Side-chain preferences of a minibinder at a tryptophan-bearing site

A tryptophan on a loop is the most distinctive residue of this site on an anti-proliferative protein domain-containing protein from Streptosporangiaceae. Structures and outcomes alike were computed, so every verdict reflects a modelled interface and no experiment.

Target: MNASDGTAEARTAARWWADRLIEEADPDTGEDATDAAIWTARKLAQRPTLEQAEAFRQALEEAILDGPVSHPSWQTAIERDDPKWGSGLRDIGTDWGPDETLGNALEAAGLDGRSLGLLPAKTVMWISPGEVGVALGYGGQVQRLDVS

Starting binder: SVFLPNYSEEELMEILEILEKMPPKDLKALAKISPYLLFTVLASAYKELKKAGYKEEAEKALEIFEMVESFAEEEDNEEYKEFLKEIRELIKQ

Modelled complex:
Amino acid sequence: MNASDGTAEARTAARWWADRLIEEADPDTGEDATDAAIWTARKLAQRPTLEQAEAFRQALEEAILDGPVSHPSWQTAIERDDPKWGSGLRDIGTDWGPDETLGNALEAAGLDGRSLGLLPAKTVMWISPGEVGVALGYGGQVQRLDVS
Amino acid sequence: SVFLPNYSEEELMEILEILEKMPPKDLKALAKISPYLLFTVLASAYKELKKAGYKEEAEKALEIFEMVESFAEEEDNEEYKEFLKEIRELIKQ
Repeated sequence: MNASDGTAEARTAARWWADRLIEEADPDTGEDATDAAIWTARKLAQRPTLEQAEAFRQALEEAILDGPVSHPSWQTAIERDDPKWGSGLRDIGTDWGPDETLGNALEAAGLDGRSLGLLPAKTVMWISPGEVGVALGYGGQVQRLDVS
Repeated sequence: SVFLPNYSEEELMEILEILEKMPPKDLKALAKISPYLLFTVLASAYKELKKAGYKEEAEKALEIFEMVESFAEEEDNEEYKEFLKEIRELIKQ
């Protein structure tokens, strides 16, 4: 694995989260979901404008470059030729609500909790040299994003 | 990090009316699929409507909050308890 400055990884990660804000589909959370609950969840949320979503994308990309990409484990993963080395030290996610990285990016974009509800709950993204993975739901299968 | 939603008083009243009319089954389902939004909108409704002098509506929001809280306690986990603690602190501010 060649050295990575994290630019492609940060762009890929930020784009993935921002797309959640503008896509119409919400994930089905299981057998307990009802049409009324899904309709109400969509009514409570507020879709940002494309301009706001782009502002969020940019703020998140910068936060990832300043945080996960700048974490010492990034260089160690490169040196070990093991992109998953220390990946838990570079994750971002939503659990019951967005973590600080996601929340700060939303705030920088002029968004509030109405748009936060568009992000999938219980989601973790791991950011590594050459690899960005995301798991939807606790115990969900890791989906590797196309880093280009 | 907990960010309260930015609804107008009119929007909060419309939302509260919707939630008040939801059968308990649907409200429980909503609490499972969108807990962050549901708890934060109820906290915002309580806080903002109380401040605006709509005491009955604010108390209804709190009643629904407590009902939803009781549904979610059946799922019981530590991250969930921390989330609720943060929301209740925001209500007090």

The binder initially surrounded target Trp96 with Pro35, Tyr36, Tyr80 and Phe83. Its first three helices met the target helix spanning Ala36 to Ala45, and its N-terminal loop lay along target Gly113 and Arg114. Each variant carried binder substitutions made in, and compared with, the best design so far.

1. With asparagine 6 to threonine, glutamate 11 to lysine, aspartate 26 to phenylalanine and leucine 30 to isoleucine, predicted engagement waned sharply. No reliable pose emerged. Lys11 put a positive charge where glutamate had paired with target Arg114, and Phe26 could not reproduce the side-chain hydrogen bond to target Thr34.

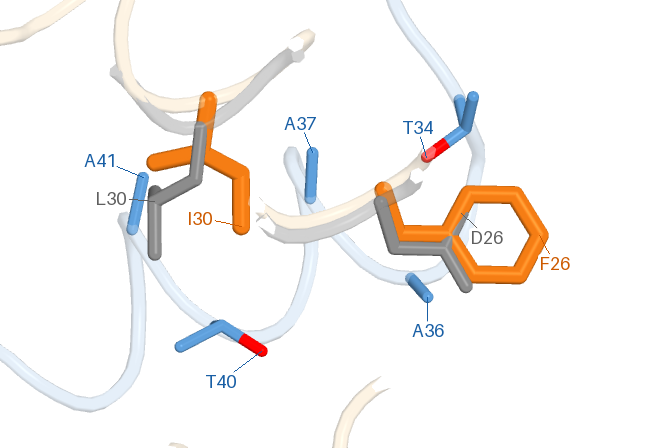
Aspartate 26 to phenylalanine and leucine 30 to isoleucine, overlaid on the earlier pose near Thr34, Ala37 and Thr40, with old side chains gray, new ones orange and target residues blue. Dashes in these pictures mark polar contacts in a single prediction; the text follows the consensus of the predictions, so the two can differ.

2. With methionine 13 to lysine, lysine 32 to histidine and tyrosine 80 to lysine, the binder was predicted to bind better. His32 traded a salt bridge with target Asp32 for a hydrogen bond to target Lys122. Lys80 still lay against target Trp96, suggesting that an aromatic ring was dispensable there, while Lys13 made no lasting contact. All three were kept.

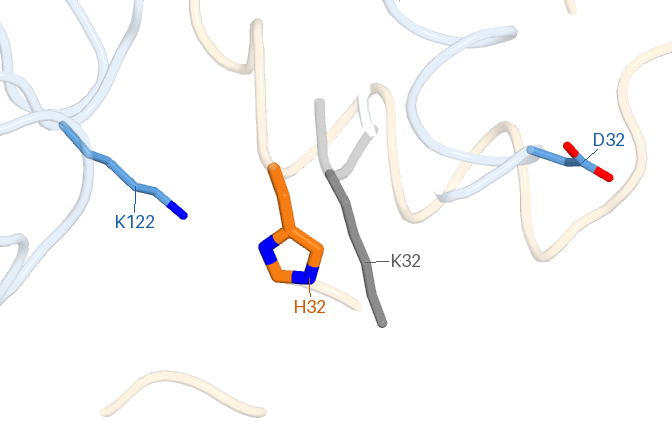
Lysine 32 to histidine, with target Asp32 and Lys122.

3. With lysine 25 to arginine, isoleucine 33 to valine, phenylalanine 83 to isoleucine and leucine 84 to valine, the modelled complex seemed far more loosely bound. Its placement was uncertain. Smaller side chains may have underfilled two patches: target Ala37 and Ile38 beside Ile33, and target Trp96 beside Phe83 and Leu84.

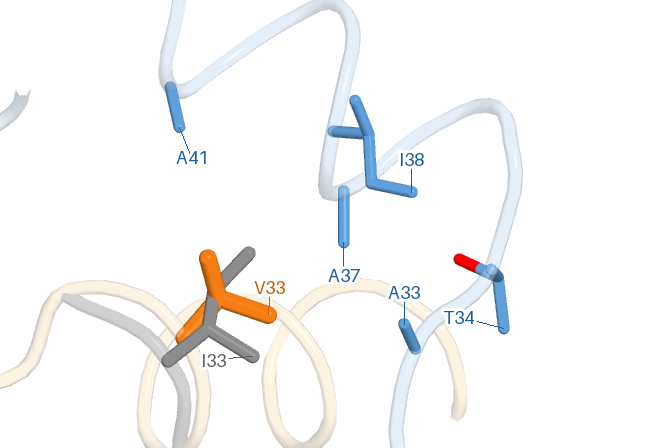
Isoleucine 33 to valine, with target Ala37 and Ile38.

4. Asparagine 6 to glutamate, aspartate 26 to glutamate, tyrosine 36 to arginine and lysine 80 to tyrosine greatly weakened predicted engagement. No dependable arrangement was found. Tyr36 had covered target Trp96, Gly97, Pro98 and Leu116, a largely nonpolar surface probably ill suited to arginine.

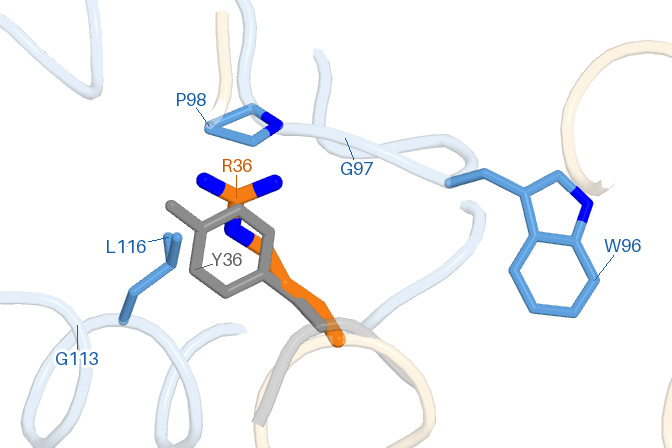
Tyrosine 36 to arginine, with target Trp96, Pro98 and Leu116.

5. With valine 2 to isoleucine, alanine 29 to serine, histidine 32 to arginine and glutamate 79 to aspartate, the binder was expected to bind better. Ser29 added a hydrogen bond to the backbone of target Thr34, a plausible benefit of its hydroxyl. Arg32 bonded to target Lys122 through backbone, Asp79 remained near the like-charged target Asp95, and Ile2 had no steady partner. All four were carried forward.

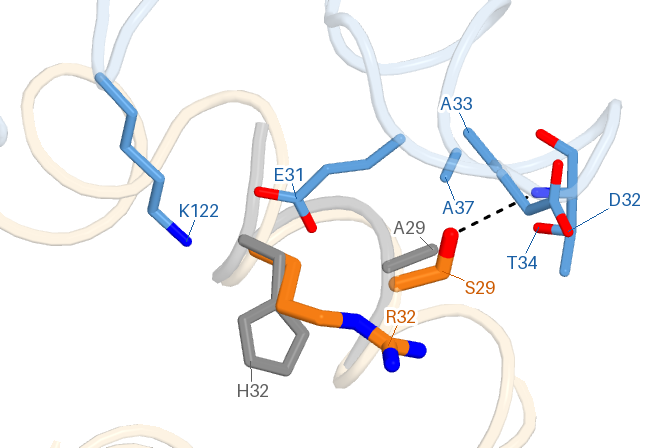
Alanine 29 to serine and histidine 32 to arginine, with target Thr34 and Lys122.

6. With serine 29 to isoleucine and serine 34 to proline, the computed complex seemed much looser. The binder could not be placed reliably. Isoleucine lacked the hydroxyl that had reached target Thr34, and proline may have strained the short turn between binder helices 2 and 3.

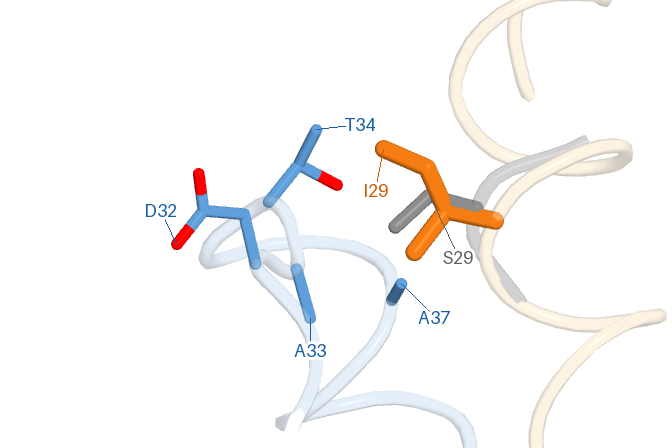
Serine 29 to isoleucine, overlaid on the earlier pose near target Ala33, Thr34 and Ala37.

7. Predicted engagement fell steeply with isoleucine 18 to methionine and serine 29 to isoleucine. Ile29 rested on target Ala33 and Ala37 without the Thr34 hydrogen bond, while Met18 met target Thr40 and Leu44 instead of Lys43. Both Ile29 variants thus pointed toward a small polar residue, although neither isolated the substitution.

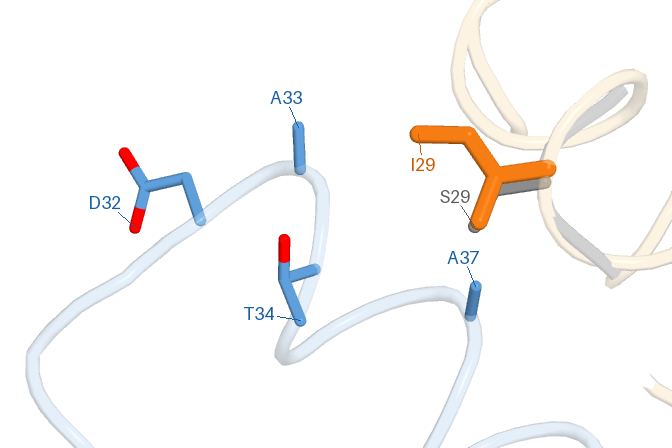
Serine 29 to isoleucine, with target Ala33, Thr34 and Ala37.

8. With glutamate 11 to alanine, leucine 19 to asparagine, isoleucine 33 to valine and tyrosine 36 to asparagine, the binder was predicted to bind far worse. The pose shifted. Ala11 gave up the salt bridge to target Arg114, Val33 left target Ala37 and Ile38 for Pro27 and Thr29, and Asn36 only grazed the surface that tyrosine had covered.

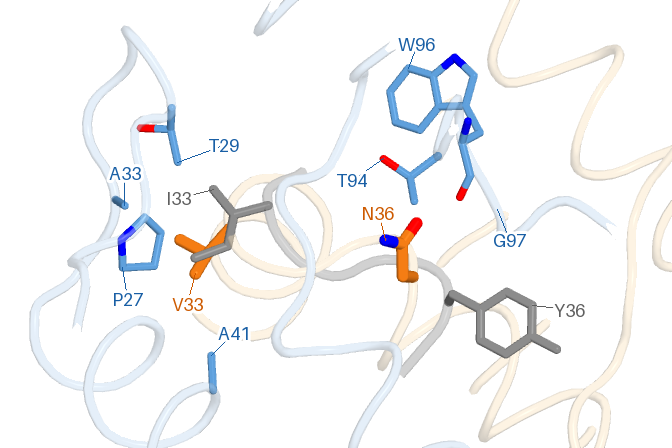
Isoleucine 33 to valine and tyrosine 36 to asparagine, with target Pro27, Thr29 and Trp96.

9. With glutamate 11 to proline, methionine 22 to phenylalanine, aspartate 26 to histidine and arginine 32 to methionine, the modelled complex seemed far less tightly bound. No convincing pose resulted. Proline removed the charge facing target Arg114 and could have disturbed binder helix 1, while phenylalanine may have crowded target Thr40.

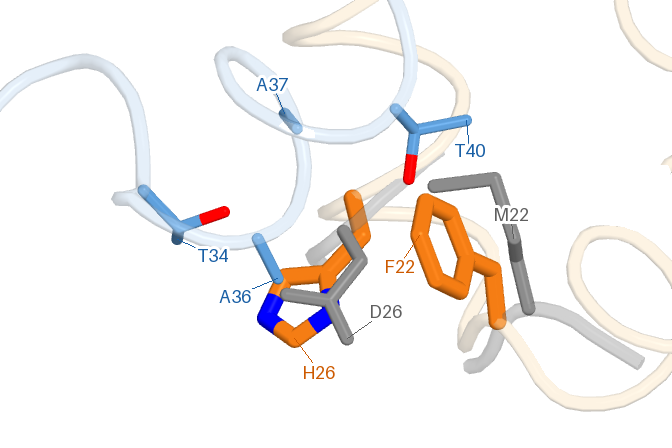
Aspartate 26 to histidine and methionine 22 to phenylalanine, with target Thr34, Ala36 and Thr40.

10. Predicted engagement intensified greatly with alanine 43 to leucine and alanine 72 to valine. Val72 offered a larger nonpolar surface to target Trp96, which alanine had already touched. Leu43 made no steady target contact but might have firmed the binder's core. Elsewhere, binder Phe3 reached target Pro98, and binder Leu4 formed a backbone hydrogen bond with target Gly113. Both substitutions were kept, their separate contributions unresolved.

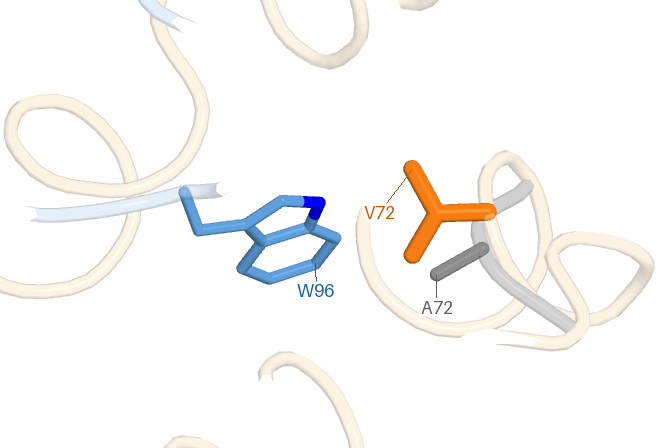
Alanine 72 to valine, with target Trp96.

11. With phenylalanine 3 to asparagine and proline 5 to histidine, the binder was expected to bind much worse. Phe3 had lain across target Pro98, Gly103, Leu106, Glu107 and Leu116, whereas Asn3 only brushed the target. His5 gained a hydrogen bond to the backbone of target Arg114, but binder Leu4 lost its bond to target Gly113. The ring had probably anchored this loop.

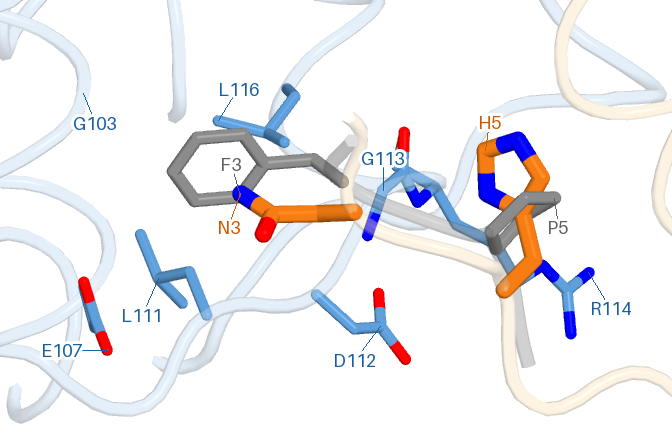
Phenylalanine 3 to asparagine and proline 5 to histidine, with target Gly113, Arg114 and Leu116.

12. With phenylalanine 3 to tyrosine, asparagine 6 to tyrosine, leucine 30 to tyrosine and isoleucine 33 to asparagine, the computed complex seemed far looser. Tyr3 hydrogen-bonded to target Asn104 but left Pro98 and Leu106. Tyr30 and Asn33 both lost target Ala37, and Asn33 also lost Ile38. New polar bonds, including backbone bonds from Tyr6, apparently could not replace this nonpolar fit.

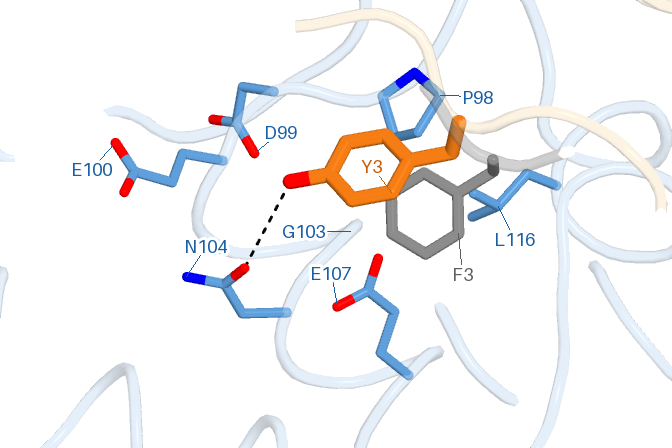
Phenylalanine 3 to tyrosine, with target Pro98, Asn104 and Leu116.

13. Aspartate 26 to histidine, glutamate 75 to methionine and leucine 84 to alanine sharply reduced predicted engagement. His26 preserved the hydrogen bond to target Thr34, so the other changes were likelier causes. Met75 lost glutamate's hydrogen bond to target Trp96 and salt bridge to Lys122, and Ala84 no longer reached that tryptophan.

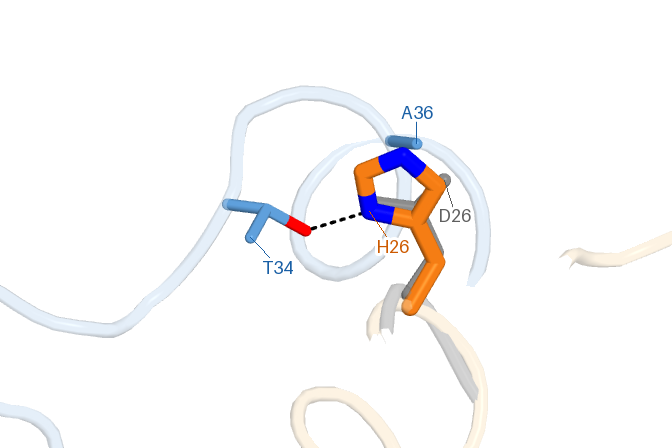
Aspartate 26 to histidine, with the earlier binder overlaid on the new pose near target Thr34 and Ala36.

14. With glutamate 9 to isoleucine and asparagine 77 to aspartate, the binder was predicted to bind far worse. Position 9 had no steady target contact before or after. Asp77 kept a hydrogen bond to target Tyr138 and added one to Trp96, while binder Glu75 and Asp79 lost theirs to that tryptophan. Another acid may have upset the loop, but the contacts did not clearly explain so large a drop.

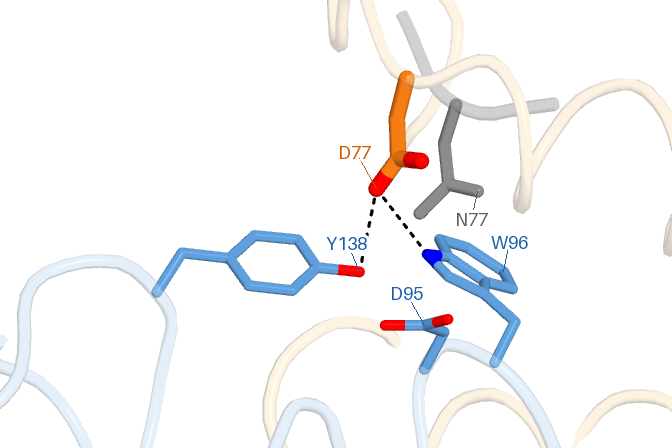
Asparagine 77 to aspartate, with target Asp95, Trp96 and Tyr138.

15. With asparagine 6 to alanine, arginine 32 to proline and glutamate 75 to histidine, the modelled complex seemed much more loosely bound. Ala6 gained a backbone hydrogen bond to target Asp112. However, Pro32 and His75 both lost target Lys122, along with their respective bonds to target Glu31 and Trp96, probably dismantling a shared polar network.

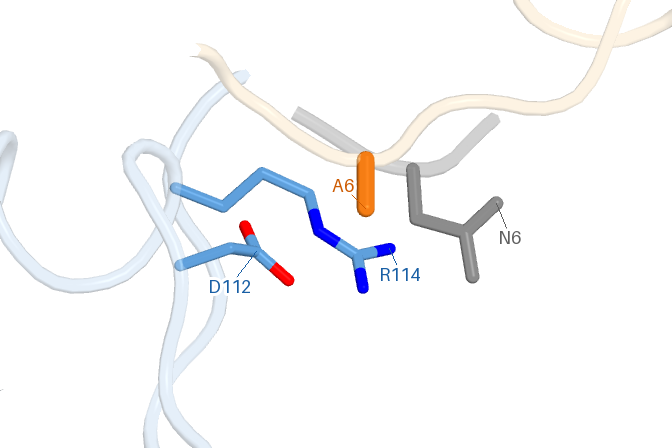
Asparagine 6 to alanine, with target Asp112 and Arg114.

16. Predicted engagement waned greatly with leucine 4 to tyrosine, arginine 32 to aspartate, proline 35 to glycine and phenylalanine 39 to proline. Tyr4 retained the backbone bond to target Gly113. Asp32 in the binder lost target Glu31 and Lys122, consistent with its reversed charge. Gly35 and Pro39 both left target Trp96 and may have destabilized binder helix 3.

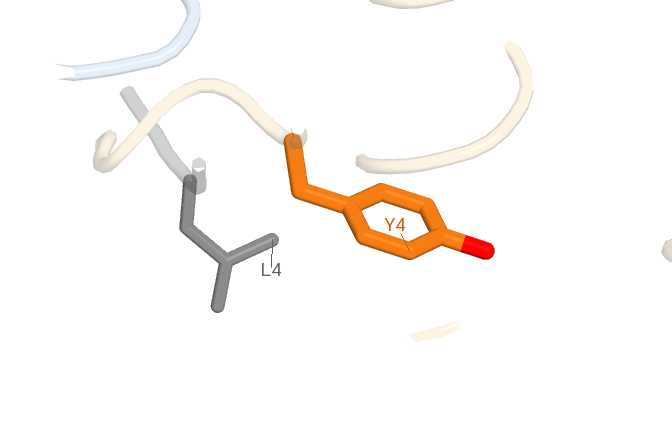
Leucine 4 to tyrosine, with no target residue near enough to be drawn.

17. With asparagine 77 to aspartate and lysine 80 to arginine, the binder was expected to bind worse. Arg80 stayed on target Trp96 and added a salt bridge to Asp95 and a hydrogen bond to Tyr138. Asp77 lost its own bond to Tyr138 and sat near the like-charged Asp95. In both Asp77 variants, binder Glu75 lost its hydrogen bond to Trp96, suggesting that neutral asparagine better suited this loop.

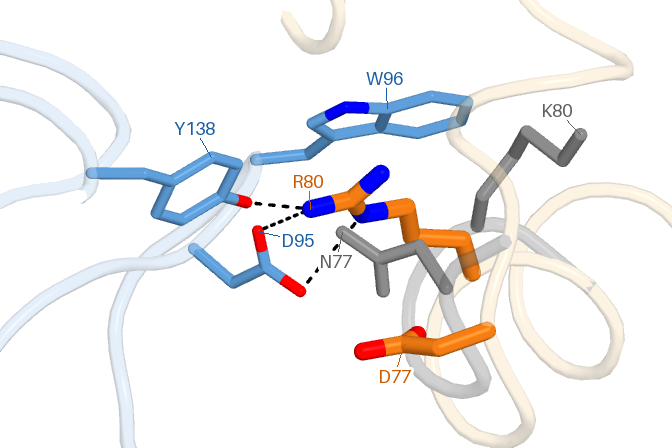
Lysine 80 to arginine and asparagine 77 to aspartate, with target Asp95, Trp96 and Tyr138.

Variant 10, which included the substitutions of variants 2 and 5, was the best design overall. It was predicted to bind far better than the starting design, with a confidently modelled interface.

Final binder: SIFLPNYSEEELKEILEILEKMPPKDLKSLARISPYLLFTVLLSAYKELKKAGYKEEAEKALEIFEMVESFVEEEDNEDKKEFLKEIRELIKQ

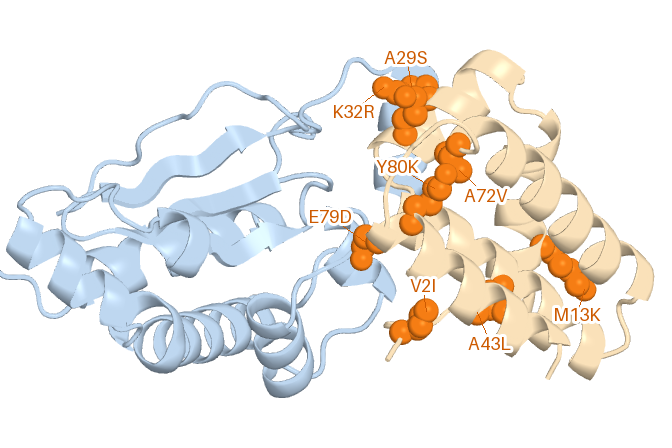
The whole final complex, with the target pale blue, the binder pale orange and side chains that differ from the start as orange spheres.

Because substitutions came in groups, preferences at single positions remained inferences. The predictions favored enclosing target Trp96 with binder Pro35, Tyr36, Phe39, Val72, Phe83 and Leu84, joined by Lys80. They also favored phenylalanine at binder position 3 against target Pro98, Leu106 and Leu116, and aliphatic Leu30, Ile33 and Leu37 along the target's alanine-rich helix.

Around this packing, the favored binder–target pairs were Glu11 with Arg114, a small hydroxyl at position 29 with Thr34, Arg32 with Glu31, Glu75 with Trp96 and Lys122, and neutral Asn77 with Tyr138. The predictions argued against shrinking the nonpolar anchors or making them polar, removing these charges, putting new prolines in helices, and placing an acid at position 77, even when a variant gained hydrogen bonds in return.